Designing a nanobody against yeast YOR238W

How does a small protein hold on to a surface where acids, bases and aromatic rings all sit close together? It has to cover the greasy patches, and it has to compensate each charge that it takes away from water. That is the problem posed by our site on YOR238W, an uncharacterized protein from Saccharomyces cerevisiae. The structures and binding effects here are all computed, and only experiments could confirm them.

The target sequence is: MDEKVELILVPCHSIWKSSSHPSDNSVNLGQLPEYWHLAPFQYEGNDHLAFIKHGLTAIKLLLQRFDTATVIFSGSQTKKEAGAISEAQSYYFLFEKLIRYVMSNDNIDVPNFDNELRLLLKEVKNLLSSQNVNVDELFYGGSITTEEFSLDSFDNLIYSIYRFEEVNKKFPQKITIIGFAFKMPRFISCHAKAIDYPQSNITYIGIDPKPANYNQTQLSKYYDDLVQMEDKNALSLFSSDWYATKDRLLTKKRSRNPFNRTAPYAQNIFCKENGKRIEGIEDDEEYFETKIKCKMPWSSPRQ

The starting nanobody is: QLQLVESGGGLVQAGGSLRLSCTASRSDYAMGWFRQGPGKEREFVASISWSGGSTYYADSVKGRFTISRDNAKNTLYLQMNSLKSEDTAVYYCAAGEWYSDLSYDYWGKGTRVTVSS

Predicted structure:
Amino acid sequence: MDEKVELILVPCHSIWKSSSHPSDNSVNLGQLPEYWHLAPFQYEGNDHLAFIKHGLTAIKLLLQRFDTATVIFSGSQTKKEAGAISEAQSYYFLFEKLIRYVMSNDNIDVPNFDNELRLLLKEVKNLLSSQNVNVDELFYGGSITTEEFSLDSFDNLIYSIYRFEEVNKKFPQKITIIGFAFKMPRFISCHAKAIDYPQSNITYIGIDPKPANYNQTQLSKYYDDLVQMEDKNALSLFSSDWYATKDRLLTKKRSRNPFNRTAPYAQNIFCKENGKRIEGIEDDEEYFETKIKCKMPWSSPRQ
Amino acid sequence: QLQLVESGGGLVQAGGSLRLSCTASRSDYAMGWFRQGPGKEREFVASISWSGGSTYYADSVKGRFTISRDNAKNTLYLQMNSLKSEDTAVYYCAAGEWYSDLSYDYWGKGTRVTVSS
Repeated sequence: MDEKVELILVPCHSIWKSSSHPSDNSVNLGQLPEYWHLAPFQYEGNDHLAFIKHGLTAIKLLLQRFDTATVIFSGSQTKKEAGAISEAQSYYFLFEKLIRYVMSNDNIDVPNFDNELRLLLKEVKNLLSSQNVNVDELFYGGSITTEEFSLDSFDNLIYSIYRFEEVNKKFPQKITIIGFAFKMPRFISCHAKAIDYPQSNITYIGIDPKPANYNQTQLSKYYDDLVQMEDKNALSLFSSDWYATKDRLLTKKRSRNPFNRTAPYAQNIFCKENGKRIEGIEDDEEYFETKIKCKMPWSSPRQ
Repeated sequence: QLQLVESGGGLVQAGGSLRLSCTASRSDYAMGWFRQGPGKEREFVASISWSGGSTYYADSVKGRFTISRDNAKNTLYLQMNSLKSEDTAVYYCAAGEWYSDLSYDYWGKGTRVTVSS
């Protein structure tokens, strides 16, 4: 039995519409924004292509570390219009379809993929071929799975740690997060610190959205706006509400759970015995010092 | 909470025009229009960046529909020209906090557009 020690975490950002089908006999591989349940802000940057880059990067790393890593797609059933399918499960379905597509076709030049994504897909195909990968083993053998209860980025991290333990019977000794580059500070400087995960054992690989046909001035403005809105809508809030138990972060979390899902991770210190989340932590620093610091299974030993 | 209120729907003959409006309680959101025809899934129509500098359109409406916004009035517009019977749908205004953790959107109640032949 392989000794799994690394969690490769992909926070999910949308739901792929597997049933969407163009009239022209082309294959839905997630390459068009219409194949996703996108928010209005996700169109300008072609965010759907970034979602695919995140998942393919995770699979690339898994192929390089197959014996020691587990990939977890993380995201809940967040859209009423999509029905009872989670972001994580939709990513799992898409990436299985995409990997089977590249193994079945010599020409993998997918229309509407950008140059960066085409190169990444070629790299993944080369690894799959050179290692003679059994796709059934890759997807059904326990190396790729889902975490389907997360309602924010704090949940993405903490719930995926417990999901990793649920499937591997050990907590991860190393975490690699693959997501948007502009979100790195909230994961590394807020979430990982708030749960006492050792900074030397966590890595972030960032891939941002990319607007098509923007000149340098437009690109600079776009990325400046991303950073400003990340600070306004997330980073500043998590800096004063480490565990998302208060005020605006709690309200946002509640609004993301239209199907009333309750996470099943019994050992999760951030859930009550009845499965309900802990709410209303008044003093986050005191909570950390008394409940978390040096007390988590993943905490560094003293001295 | 963000509140979204659509208006401007109605009955129009094919080839005609309508202008939809959506008033939001705040202006710092990316916004868009979606529609749901009889027996169909809700589909994307158009979106506009929060600054108004970038627009994106579904192929089925490109060249016929124009999205715009007036951030001073917290109002989103959809100018619909050369209307066809297949444009008959309930049109929904949607907004989302830019790059929050989830893809959750705020949705209006919708305004009905009926295009008669």

Residues are numbered sequentially along each chain, without an antibody numbering scheme. Each mutant is built on, and compared with, the best design so far, which we call the template.

We begin with R26G and S47T. Binder R26, in the first binding loop, lies near the like-charged target R248, while framework residue S47 rests on target Y43. Predicted binding strength seems about level with the template. G26 has no lasting contact, and T47 keeps Y43 while touching target P40 and hydrogen bonding to its backbone. These extra contacts bring no clear gain, so the template stays.

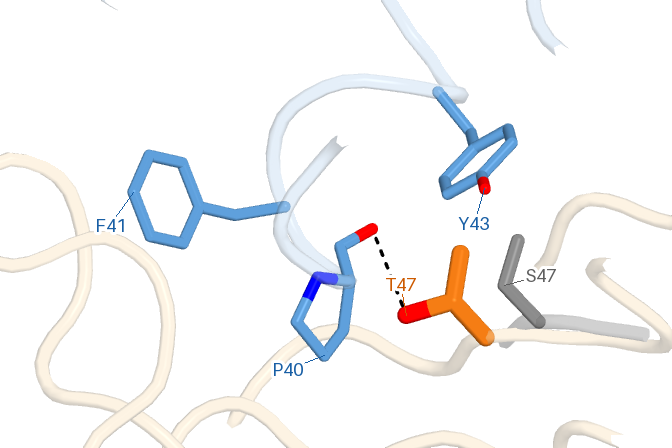
S47T is shown near target P40, F41 and Y43, with the old side chain gray, the new one orange and target residues blue. Dashes in these pictures mark polar contacts in a single prediction; the text follows the consensus of the predictions, so the two can differ.

Next, R26G is paired with S27D, replacing the arginine near target R248 and a serine with no steady partner. Given these, the binder is expected to bind much as before. Neither new residue engages the target, so removing the arginine may not be enough. Neither substitution is kept.

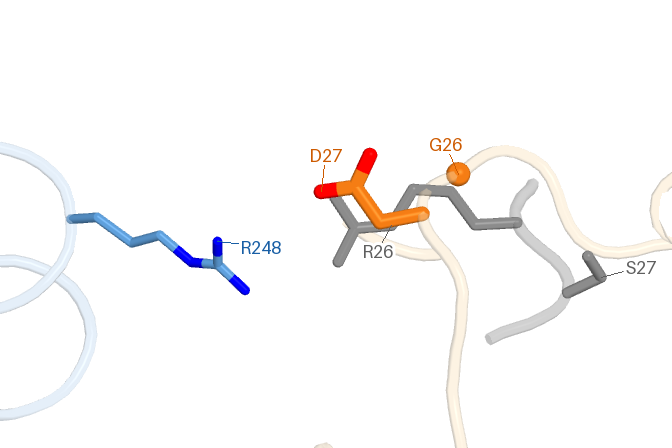
R26G and S27D are shown with target R248.

Now take R26E alone, which reverses the charge near target R248. Here the substitution raises predicted binding, and the mutant becomes the template. E26 makes no stable contact, although elsewhere binder F34, Y56 and E97 settle against target P40, E44 and K252, and binder Y99 loses its hydrogen bond to target Y222. Plausibly, a repulsion has become a weak attraction at a distance.

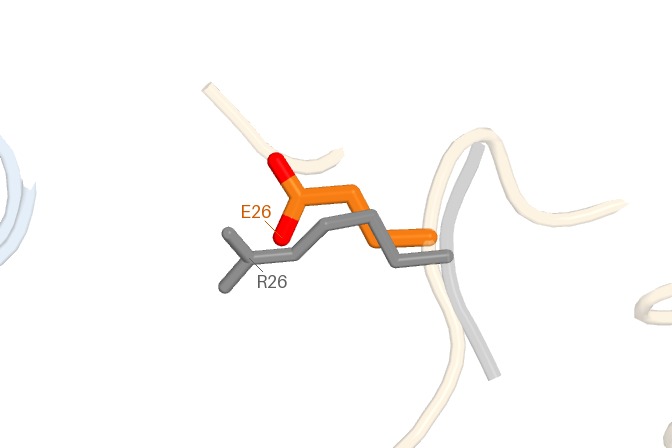
R26E is shown with the old binder laid onto the new pose.

The next mutant combines E26G with A95R. E26 has no regular partner, and A95, at the base of the third binding loop, just grazes target P40. Computed binding strength seems lower than for the template, which we retain. Neither new residue finds a partner. Arginine may be too bulky at the loop base, but losing the glutamate could also contribute.

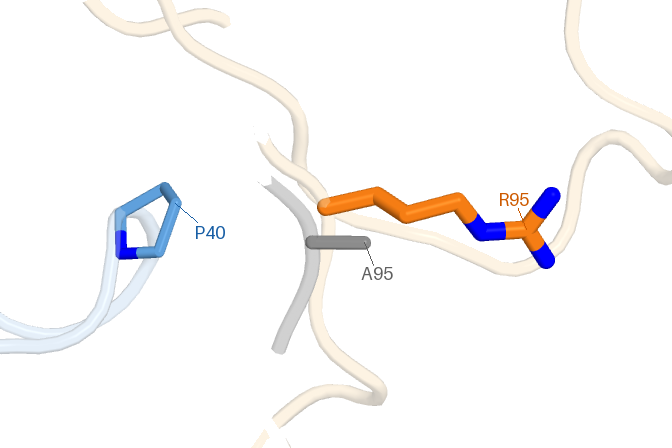
A95R is shown beside target P40.

What about E26G with L102F? Binder L102 lies against target R256 and hydrogen bonds to it through the backbone. With this pair, the binder is predicted to bind about as well, and the template stands. F102 spreads across target D152, L249, K252 and R256, but the hydrogen bond is gone. The broader packing may merely offset what is lost.

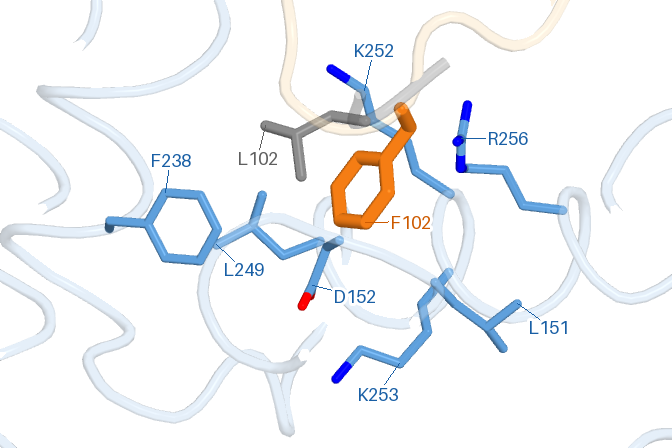
L102F is shown among target residues including D152, L249, K252 and R256.

E26G now comes with Y104E, replacing a tyrosine that leans on target S255 and R256. Here the pair slightly raises modelled binding, and both substitutions enter the template. G26 stays out of contact, E104 only brushes those two target residues, and binder W98 gains packing with target Y222. An acid probably suits this basic neighborhood, though its effect is not isolated.

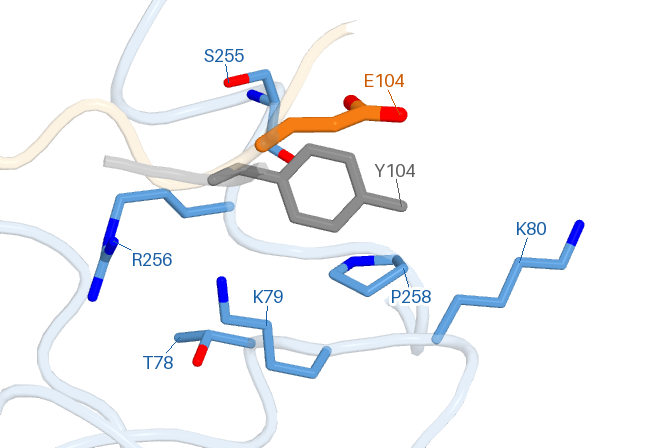
Y104E is shown with target residues including K79, S255 and R256.

From there we try W50Y and E104Y. Binder W50 covers target D225 and M229, while E104 skims target S255 and R256. Predicted binding strength is probably lower than for the template, so neither is kept. Y50 retains only M229, while Y104 lies against target K252, S255 and R256. Either the smaller ring at 50 or the lost charge at 104 could be responsible.

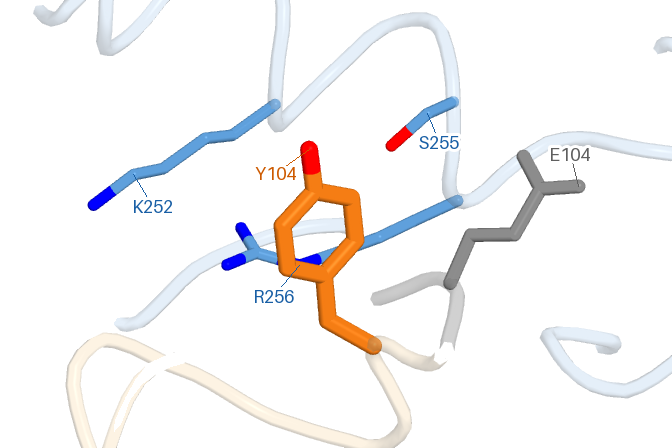
E104Y is shown with target K252, S255 and R256.

Another mutant joins S27F and Y29S to E104Y. Neither first-loop residue has a steady target contact, and E104 has only its light ones. Given all three, the binder is expected to bind worse, and we set them aside. F27 and S29 remain unengaged, and Y104 merely grazes target K79. The contacts explain little, though Y29 might help shape its own loop.

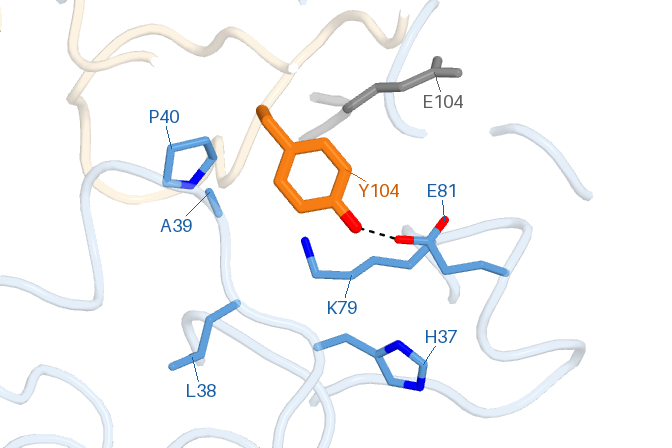
E104Y is shown near target residues including K79 and E81, with the old binder laid onto the new pose.

Now consider S54T, again with E104Y. Binder S54, in the second binding loop, hydrogen bonds to target E44. Here the pair lowers computed binding, leaving the template unchanged. T54 touches target E44 and Y214 without that bond, and Y104 rests on target S255. Covering an acid without bonding to it may be costly, but position 104 could share the blame.

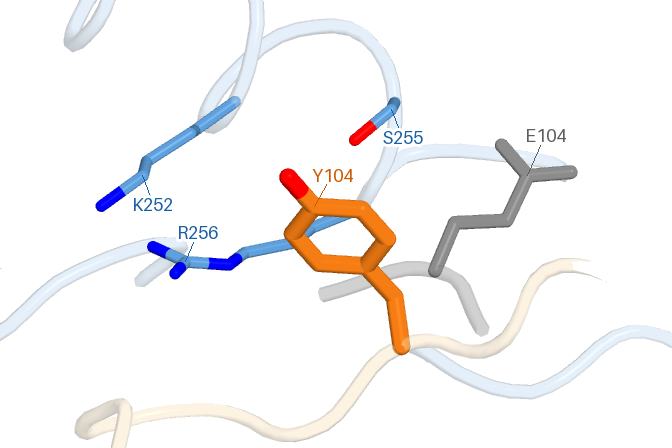
E104Y is shown beside target K252, S255 and R256.

Then comes E97Q with E104Y. Unlike the loosely placed E104, binder E97 forms salt bridges with target R248 and K252, and it also touches target N233. Predicted binding strength is far lower than for the template, which stays. No reliable bound arrangement emerges, so we cannot describe new contacts. Glutamine has nearly the shape of glutamate but no charge. Because the other E104Y mutants suffer less, the lost salt bridges are the likeliest cause.

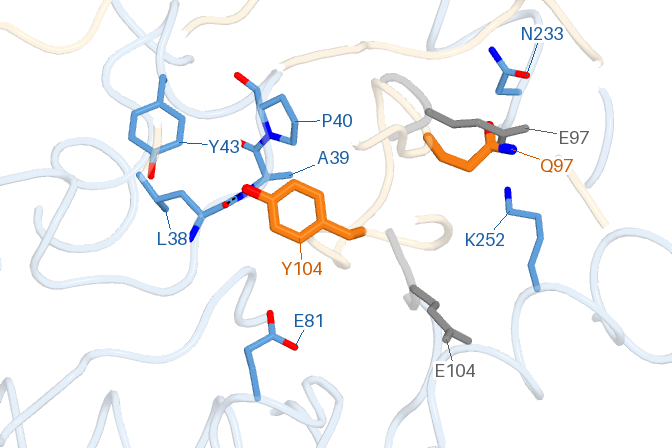
E104Y and E97Q are shown with target residues including N233 and K252.

We turn to G96S and L102T. Binder G96 lightly touches target P40 and F41, and L102 sits against target K252 in this template. With these substitutions, the binder is predicted to bind better, and both are carried forward. S96 now presses on F41, T102 only brushes target R256, and binder S47 gains a hydrogen bond to the P40 backbone. A small side chain at 96 may fill a gap and stiffen the loop, although the more polar threonine may also help.

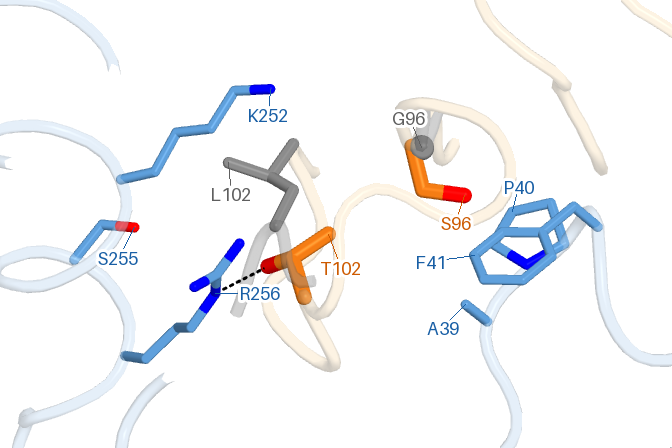
L102T and G96S are shown with target residues including P40, F41, K252 and R256.

Next are S54R and S96A, replacing the serine bonded to target E44 and the serine against target F41. Here the pair raises predicted binding and gives us a new template. R54 forms salt bridges with target E44 and D225 and lies along target Y222. A96 keeps F41, although binder W98 loses some packing. The reach and charge of arginine offer a likely explanation, but neither substitution is tested alone.

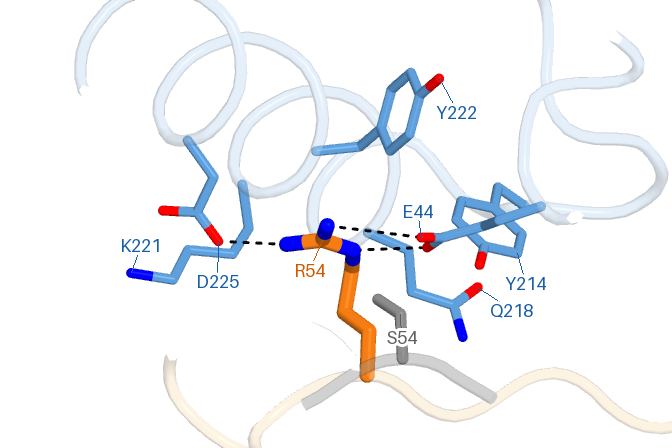
S54R is shown with target residues including E44, Y222 and D225.

Consider S51Y, S100Y and D101W together. Binder S51 has no steady partner, and S100 hydrogen bonds to target R256. Binder D101 touches target D152, bonds to the backbone of target S153, and pairs with target K183 and R186. Modelled binding strength seems lower than for the template, so we keep none of them. The binder shifts: Y51 grazes target Q228 and M229, Y100 meets D152, S153 and R256, and W101 moves to target H37, L38, A39 and K79. The salt bridges at 101 disappear, as do those to target K232 and K17, and the new packing apparently cannot repay that loss.

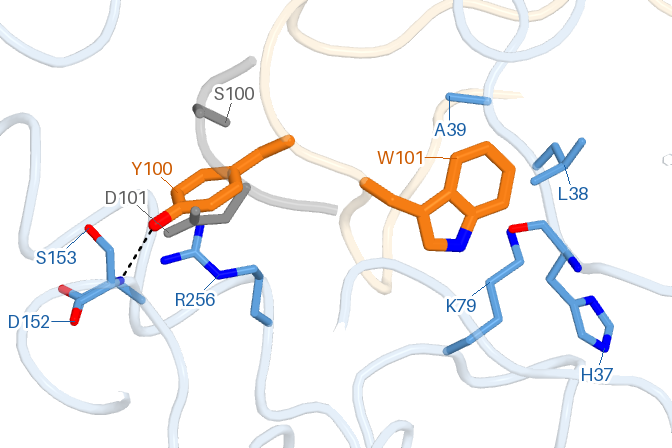
D101W and S100Y are shown with target residues including H37, K79, D152 and R256, with the old binder laid onto the new pose.

T55Y changes a binder threonine that just reaches target Y214. Given this substitution, the binder is expected to bind worse, and the template stands. Y55 finds no stable contact, and among other adjustments its neighbor R54 loses packing against target D225. The large ring may disturb how the second loop sits.

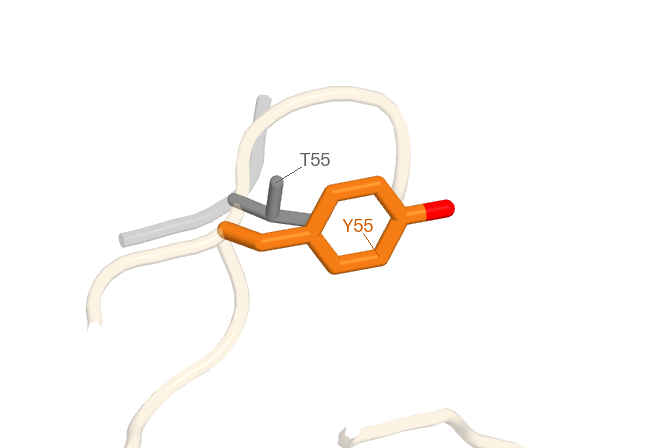
T55Y is shown in close-up.

The best design overall carries R26G, S54R, G96A, L102T and Y104E. It is predicted to bind far better than the starting nanobody, with a confidently modelled interface.

Its sequence is: QLQLVESGGGLVQAGGSLRLSCTASGSDYAMGWFRQGPGKEREFVASISWSGGRTYYADSVKGRFTISRDNAKNTLYLQMNSLKSEDTAVYYCAAAEWYSDTSEDYWGKGTRVTVSS

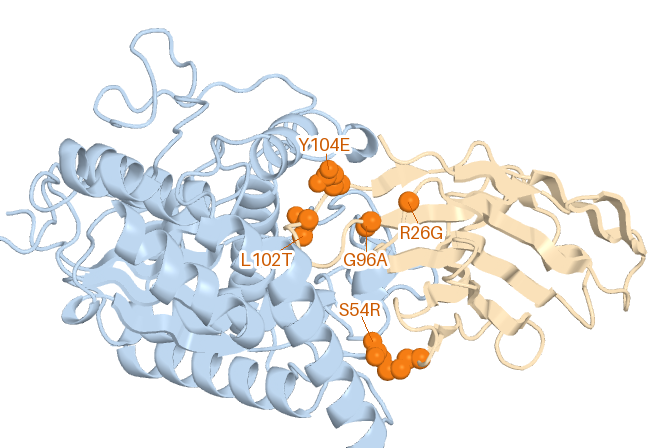
The whole final complex is shown with the target pale blue, the binder pale orange and the side chains that differ from the start as orange spheres.

So what does this target want? The predictions favor an acidic third loop, with binder E97 facing target R248 and K252, D101 facing K183 and R186, E104 facing R256, and D105 facing K79. In the other loops, binder D28 pairs with target K232, and a long, positive side chain at 54 spans target E44 and D225.

Among these charges, the favored design uses aromatic rings for packing: binder W50 and W98 on target M229, Y99 on F41, F182 and L226, and F34, F44 and Y56 around Y43. It has a small side chain at binder 96 against target F41, and a threonine at 102 that bonds to the backbone of target H13. The predictions argue against removing the acids at binder 97 and 101, or adding bulk at 55 and perhaps 95. Since most substitutions come in combination, these preferences are firmer as a pattern than at any single position.